Student: Which surface of the target does the binder cover?

Tutor: The target is a DUF4426 domain-containing protein from Gammaproteobacteria, and the helical minibinder lies across one face of its strands and the neighboring short helices and loops. All structures and binding effects here are computed, not measured in a laboratory.

Student: Here is the target: MSKFFLVNLIASIMLFSLPSQAEQKAQLGNYEVHYVAFNSTFIPAEVAKIYGLQRSRYNGLINITVLDSKSANKTPVAVNISGTARNLIGNQKNLEFKEIREGESIYYIAELRHSNEETFRFKLTIDDGKSQQLLEFQQKFYVD

And here is the starting binder, our first template: SLRRLYRKLLPVLRRAQREGAPAAEIRRALFREGRREAREGNASPSTGEQAAEILYEFREYPMFRALEEFAQ

This is the structural model for those sequences.
């Protein structure tokens, strides 16, 4: 095996492995699942009203999108999402996800009351009617 | 203000998209601009970074259009 081939293989791996895909996403079964959590105050009041979301410096939002990674265009998938947020002290809250559909887009938003610098560990079950996938992630929320 | 942050971030996003920048470069440019605009507005850098993250994450979703209208 030539040294040139080995160098190209390593460089190729680094190009695909090192680009900071700073997006929060996970491959779960046949799905690419995107997740992000943020303060509701970063959604303008007009926008929050359209989506029935409460704007408060004590209210966080968790957004989940499920895409079929085997489709050519990563088609959005309707799912049932359930789960919990548990803080570092062990207090647990149940999350209620609202489905939002606009055009061909499908995504899910849950609200979470929080204190300043409170960190939650999320455990979400994503159920497409055939199988269940578990999504876990952490997020720290601030009161600004 | 939040409107000022989005107003300043949107051109950065649109320029990067027109130039075909990879997603990672788009995100870095938005975060850099968000931190800069937050400092100029007497807000913490994390305020600017959160606005940048939201604009980045929703860039392909219907909520993005509402954010554009908000920023004018």
């Amino acid at each position: 095996m030539s040294k040139f081939f080995l160098v190209n293989l390593i460089a190729s791996i680094m190009l695909f492995s090192l680009p900071s895909q700073a997006e929060q996403k996970a491959q779960l079964g046949n799905y690419e699942v995107h997740y992000v959590a943020f303060n509701s105050t970063f959604i303008p009041a007009e926008v929050a009203k359209i989506y029935g979301l409460q704007r408060s410096r004590y209210n966080g939002l968790i957004n989940i999108t499920v895409l079929d990674s085997k489709s050519a265009n990563k088609t959005p998938v309707a799912v049932n999402i359930s789960g919990t947020a548990r803080n570092l002290i062990g207090n647990q809250k149940n999350l209620e996800f609202k489905e939002i559909r606009e055009g061909e887009s499908i995504y899910y938003i849950a609200e979470l009351r929080h204190s300043n610098e409170e960190t939650f560990r999320f455990k979400l079950t994503i159920d497409d009617g055939k199988s269940q996938q578990l999504l876990e992630f952490q997020q720290k929320f601030y009161v600004d | 203000s939040l409107r000022r942050l989005y107003r300043k971030l949107l051109p950065v996003l649109r320029r990067a998209q027109r130039e075909g920048a990879p997603a990672a470069e788009i995100r870095r440019a938005l975060f850099r601009e968000g931190r800069r605009e937050a400092r100029e507005g007497n807000a913490s850098p994390s305020t600017g970074e959160q606005a940048a993250e939201i604009l980045y994450e929703f860039r392909e979703y219907p909520m993005f259009r509402a954010l554009e209208e908000f920023a004018q």

What happens when the first step makes S46H and E57H in the binder's helix 3?

Tutor: Predicted affinity is much higher. S46 has no steady contact, whereas H46 packs against the target's Y142 and D144 and hydrogen-bonds to D144. E57 touches only the target's V36, while H57 lies across H34, Y35 and V36 and hydrogen-bonds to N63. Histidine offers both a flat ring and polar atoms, which may suit these mixed surfaces. Both changes enter the template, with the credit undivided.

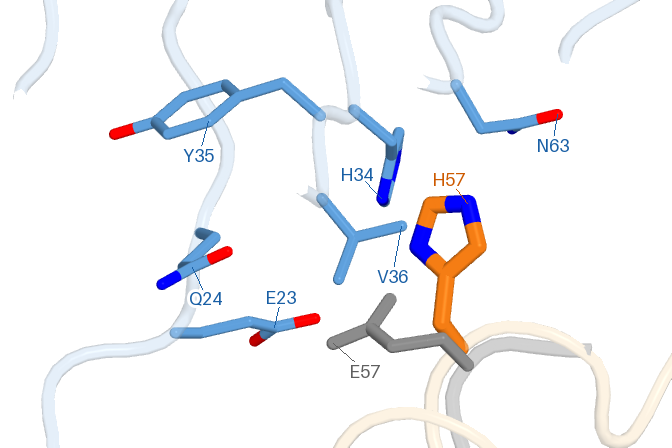
E57H is shown with the target's H34, Y35, V36 and N63, the old side chain gray, the new one orange and the target's residues blue. In every panel, a dashed line is a polar contact in that particular model; the text follows the consensus of the predictions, so the two can differ.

Student: What about T47V, in the same helix?

Tutor: It is predicted to strengthen binding, and it is kept. Both side chains rest on the target's F42. Valine replaces threonine's hydroxyl with a methyl, probably a better neighbor for an aromatic ring.

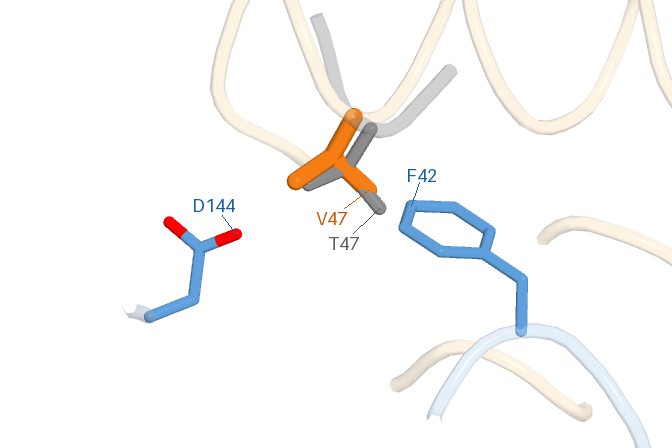
T47V is shown with the target's F42 and D144.

Student: And R27H in helix 2, with Y56E in helix 3?

Tutor: That scores far below the template. R27 hydrogen-bonds to the backbone of the target's Q21 and A22, and Y56 packs against and hydrogen-bonds to its E23. Neither replacement holds a steady contact. Histidine may lack the reach, and glutamate may be repelled by E23.

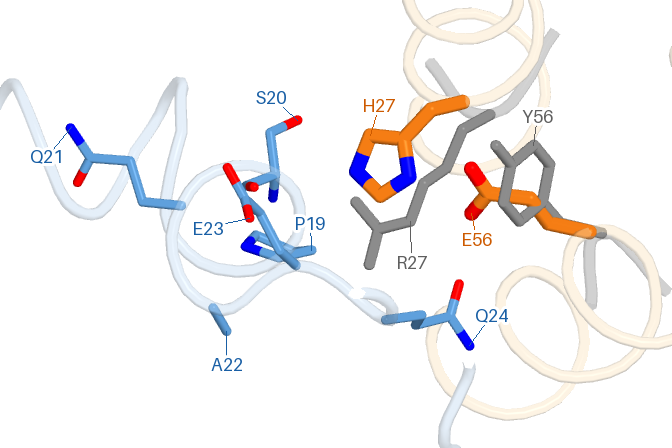
R27H and Y56E are shown with the target's loop from P19 to Q24.

Student: How do Y6F in helix 1 and E53K in helix 3 fare?

Tutor: Predicted affinity is about unchanged, so the template stays. Without the hydroxyl, F6 loses the hydrogen bond to the backbone of the target's F42. E53 bonds to the target's Q24, and K53 additionally reaches Q139 and the A37 backbone. A loss and a gain may cancel, or neither may matter much.

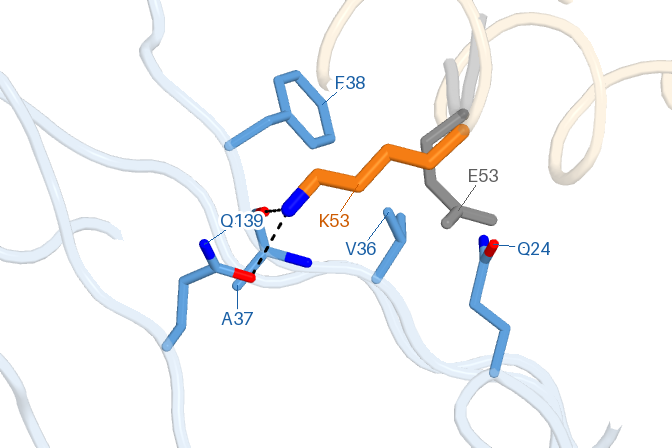
E53K is shown with the target's Q24, V36, A37, F38 and Q139.

Student: What does R28Y do in helix 2?

Tutor: The design is less likely to bind, by the model, and is set aside. R28 has no steady contact, and Y28 gains one with the target's P19. Elsewhere, the binder's E53 loses its bond to Q24 while other contacts form, so the cause is unclear.

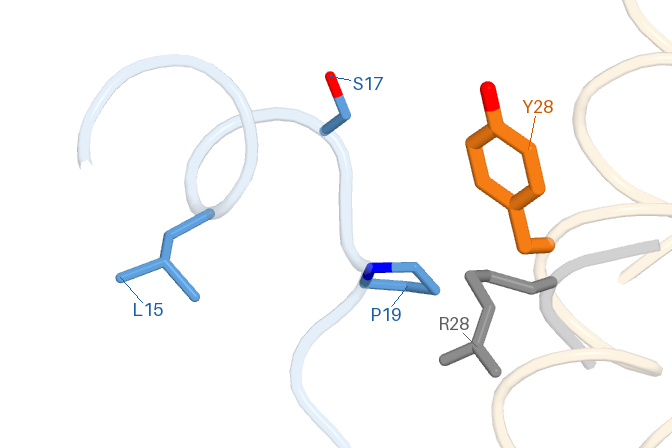
R28Y is shown with the target's L15, S17 and P19.

Student: Suppose helix 4 takes A66I and L67E.

Tutor: The pair is predicted to weaken binding sharply. Like alanine, I66 only grazes the target. L67 rests on the target's P44, but E67 finds no steady partner, perhaps because a charge suits that nonpolar ring poorly.

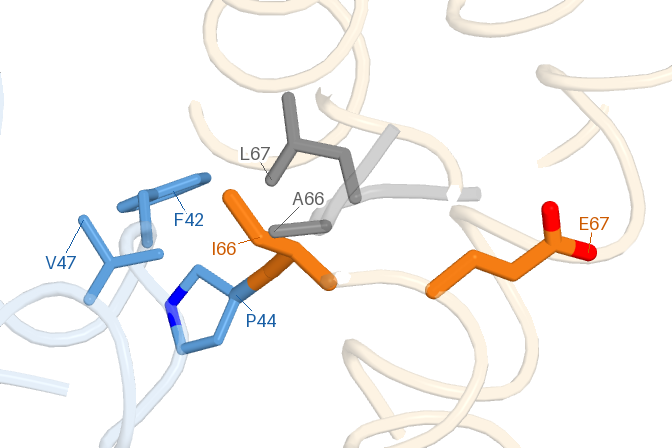
A66I and L67E are shown with the target's F42, P44 and V47.

Student: What about Q50V in helix 3, with Y61R in the following loop?

Tutor: Predicted affinity is much lower. Q50 spans the target's F38 and F42, while the shorter valine touches only F42. R61 retains tyrosine's contact with the target's Y107 but loses its packing and hydrogen bond at T65. Either change could be responsible.

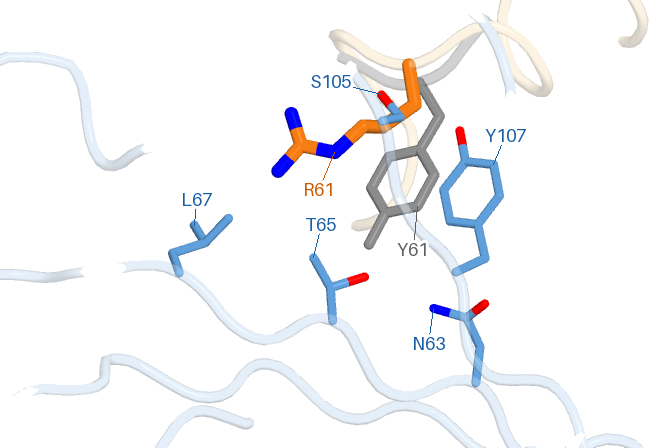
Y61R is shown with the target's N63, T65, L67, S105 and Y107.

Student: And Y61T together with A66K?

Tutor: This step scores above the template, and both changes carry forward. T61 also gives up the target's T65 and retains Y107, so the T65 contact looks dispensable. Where alanine hardly reaches, K66 lays its carbon chain against the target's V47, I50 and Y51, hydrogen-bonds to Y51 and forms a salt bridge with E102. That plausibly explains the gain, though lysine is not tested alone.

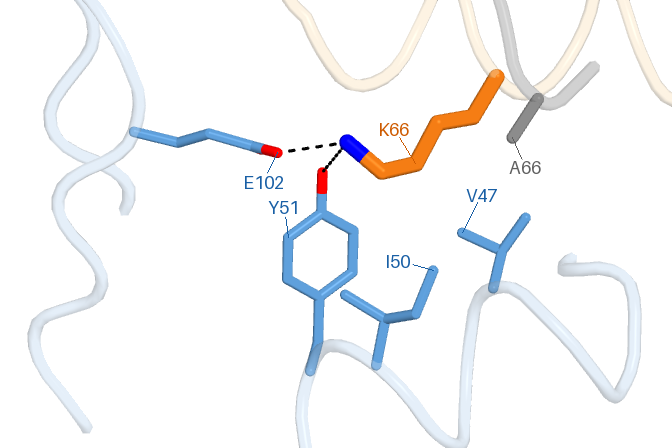
A66K is shown with the target's V47, I50, Y51 and E102.

Student: How does H46M fare with F70L in helix 4?

Tutor: By the model, it is far less likely to bind. M46 stays on the target's Y142 but loses the hydrogen bond to D144. L70 retains phenylalanine's contact with the target's P44 and adds E46. The binder's Q50 and E53 also lose hydrogen bonds, so no single cause stands out.

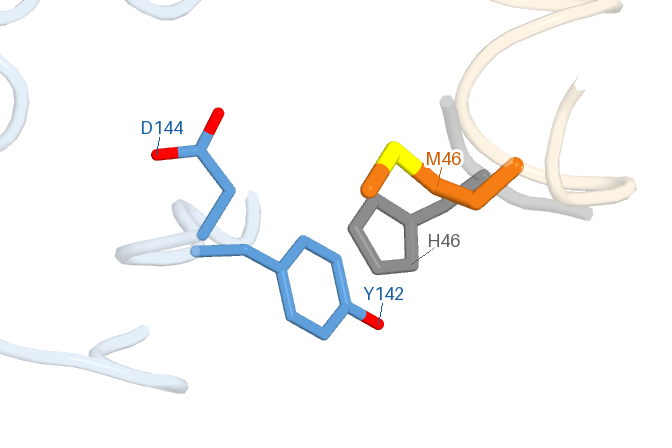
H46M is shown with the target's Y142 and D144.

Student: What if R27Q comes with P62L, at the start of helix 4?

Tutor: Predicted affinity falls steeply. Q27 touches the target's A22 without arginine's backbone hydrogen bonds, and the binder's Y56 lets go of E23. L62 touches the target's E102 just as proline does, although losing proline's rigidity could matter too.

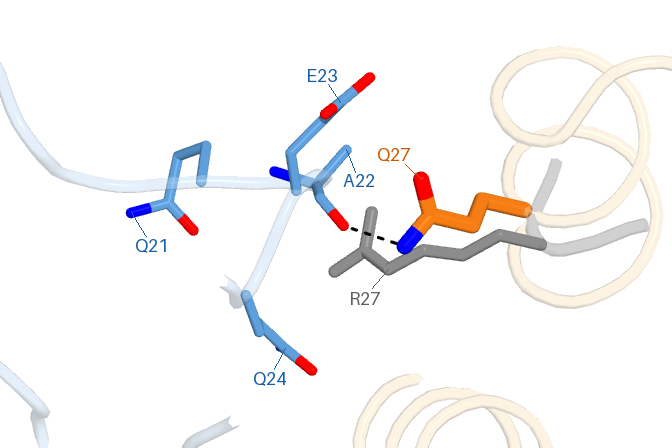
R27Q is shown with the target's Q21, A22, E23 and Q24.

Student: And R27E with V47A?

Tutor: They score well below the template. E27 only brushes the target's A22, loses the backbone bonds and brings a negative charge near E23. The binder's A47 still meets F42, with less surface to offer. Each arginine replacement so far loses those bonds, which suggests they matter, but each comes with a second change.

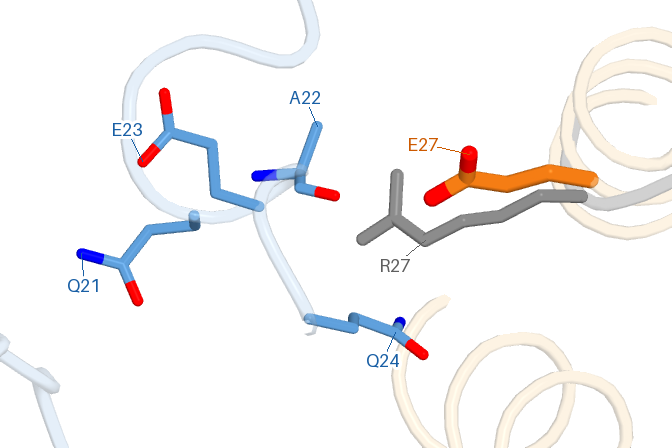
R27E is shown with the target's Q21, A22, E23 and Q24.

Student: What comes of I54L and H57E in helix 3?

Tutor: The design has lower predicted affinity. L54 keeps isoleucine's contacts with the target's F38 and F42 and adds I43. Returning to E57 gives up the target's H34, Y35 and N63, leaving only V36. That loss is the likelier cause, consistent with the first step.

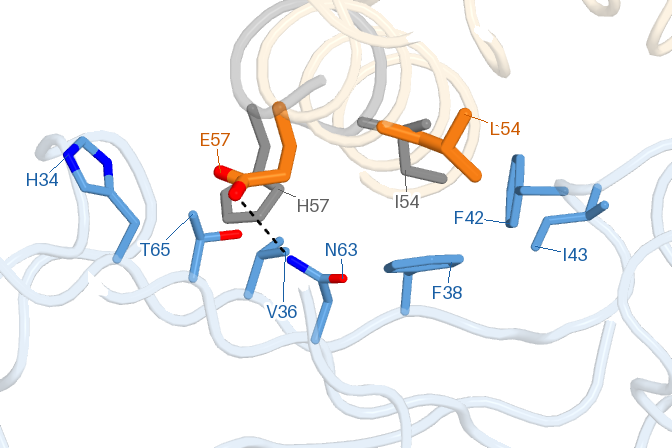
H57E and I54L are shown with the target's H34, V36, F38, F42, I43, N63 and T65.

Student: How about H46Y and F58W, also in helix 3?

Tutor: Together they are predicted to weaken binding greatly. Y46 stays on the target's Y142 and trades the D144 bond for one to N39. F58 sits among the target's V36, F38, N63 and Y107. W58 gains I43 and a hydrogen bond to N63 but leaves V36 and Y107, so it may be too bulky to settle there.

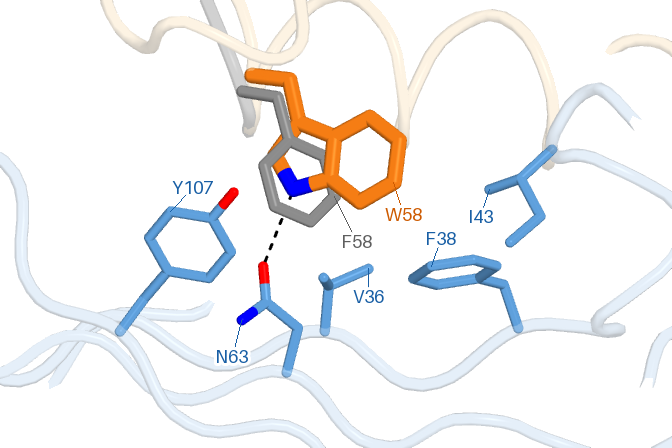
F58W is shown with the target's V36, F38, I43, N63 and Y107.

Student: What does F31S do in helix 2?

Tutor: It scores level with the template and is not adopted. F31 only skims the target's Q21, and serine has no steady contact, so there is probably little to lose.

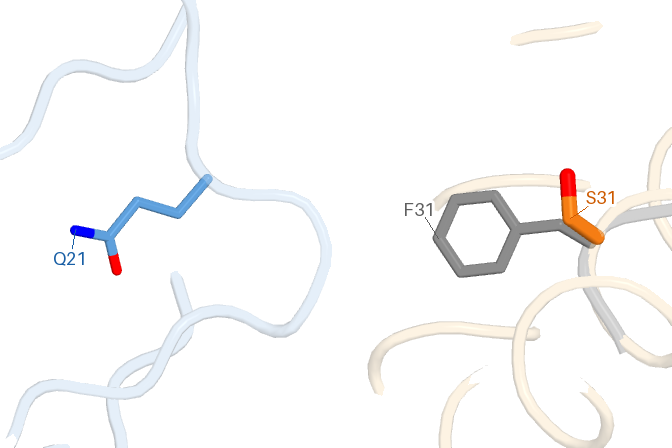
F31S is shown with the target's Q21.

Student: And V47I with E53F?

Tutor: The model makes binding much less likely. I47 keeps the target's F42 and also touches D144. F53 retains the target's V36 but cannot supply glutamate's hydrogen bond to Q24. The binder's F58 and T61 both come off Y107, hinting at a wider shift in the fit.

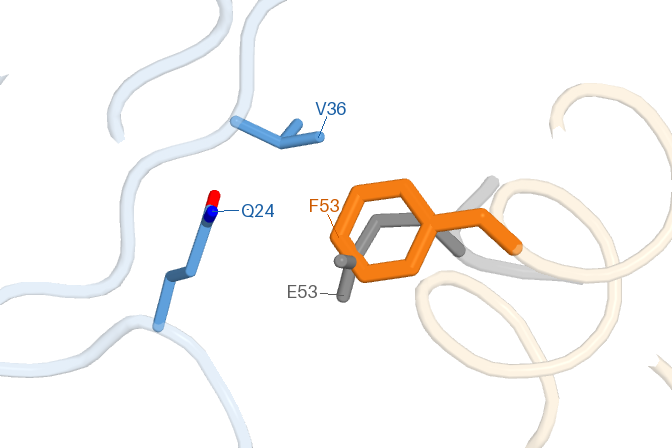
E53F is shown with the target's Q24 and V36.

Student: What about Q50K with L67Y?

Tutor: Predicted affinity is far lower. K50 still spans the target's F38 and F42, exchanging the bond to N39's backbone for bonds to Q139 and A37's backbone. Y67 keeps the target's P44 and adds I43. Meanwhile the binder's A51 loses F42, and K66 loses its packing on I50 and Y51, so the new side chains may displace their neighbors.

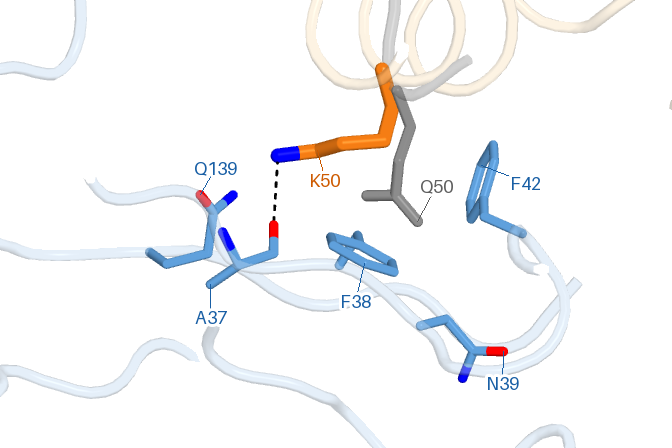
Q50K is shown with the target's A37, F38, N39, F42 and Q139.

Student: How does H46L do alone?

Tutor: Predicted affinity hardly moves, and histidine stays. Leucine packs against the target's Y142 without bonding to D144, so that bond seems optional. This shifts suspicion toward F70L in the earlier pairing with H46M, without settling it.

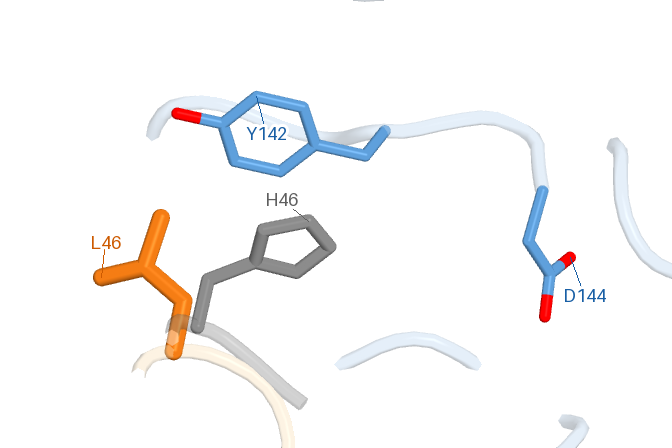
H46L is shown with the target's Y142 and D144.

Student: And Q50M alone?

Tutor: It scores about the same as the template, which is retained. Methionine loses glutamine's contacts with the target's N39 but still spans F38 and F42. Covering those rings appears to matter more than the hydrogen bond.

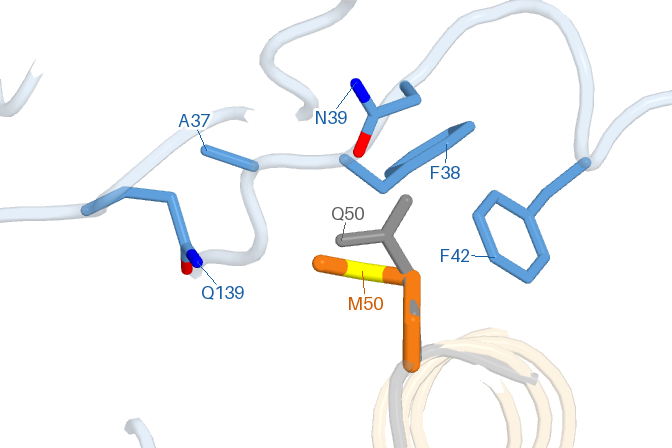
Q50M is shown with the target's A37, F38, N39, F42 and Q139.

Student: Which design is best overall?

Tutor: The template carrying S46H, T47V, E57H, Y61T and A66K, which scores far above the start and has a confidently predicted interface: SLRRLYRKLLPVLRRAQREGAPAAEIRRALFREGRREAREGNASPHVGEQAAEILYHFRETPMFRKLEEFAQ

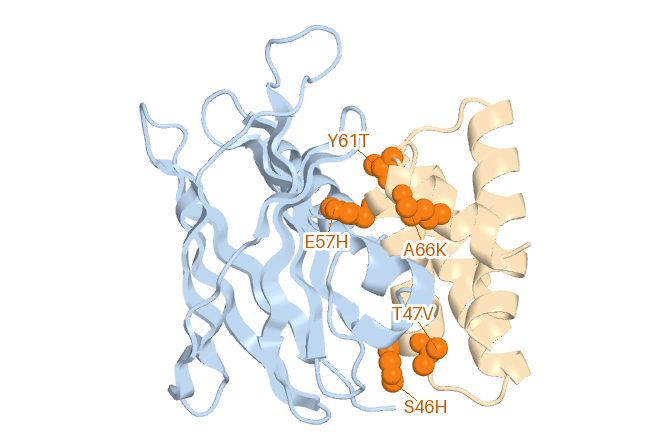
The final complex is shown with the target pale blue, the binder pale orange and the side chains that differ from the start as orange spheres.

Student: So what does this target want from a binder?

Tutor: The predictions favor nonpolar cover for the target's F38 and F42, supplied by the binder's V47, A51, I54 and F58, with a long, uncharged side chain at 50. They favor histidine at 57 against the target's strands, and histidine or leucine at 46 against Y142. At the edges, they favor the binder's R27 and Y56 on the loop from Q21 to E23, a polar residue at 53 near Q24, K66 reaching Y51 and E102, and L67 and F70 on P44.

They argue against acidic residues at binder positions 27, 56, 57 and 67, aromatics at 28 and 53, and extra bulk at 58 and 67. Most of these warnings come from paired changes, so they remain inferences about any one position.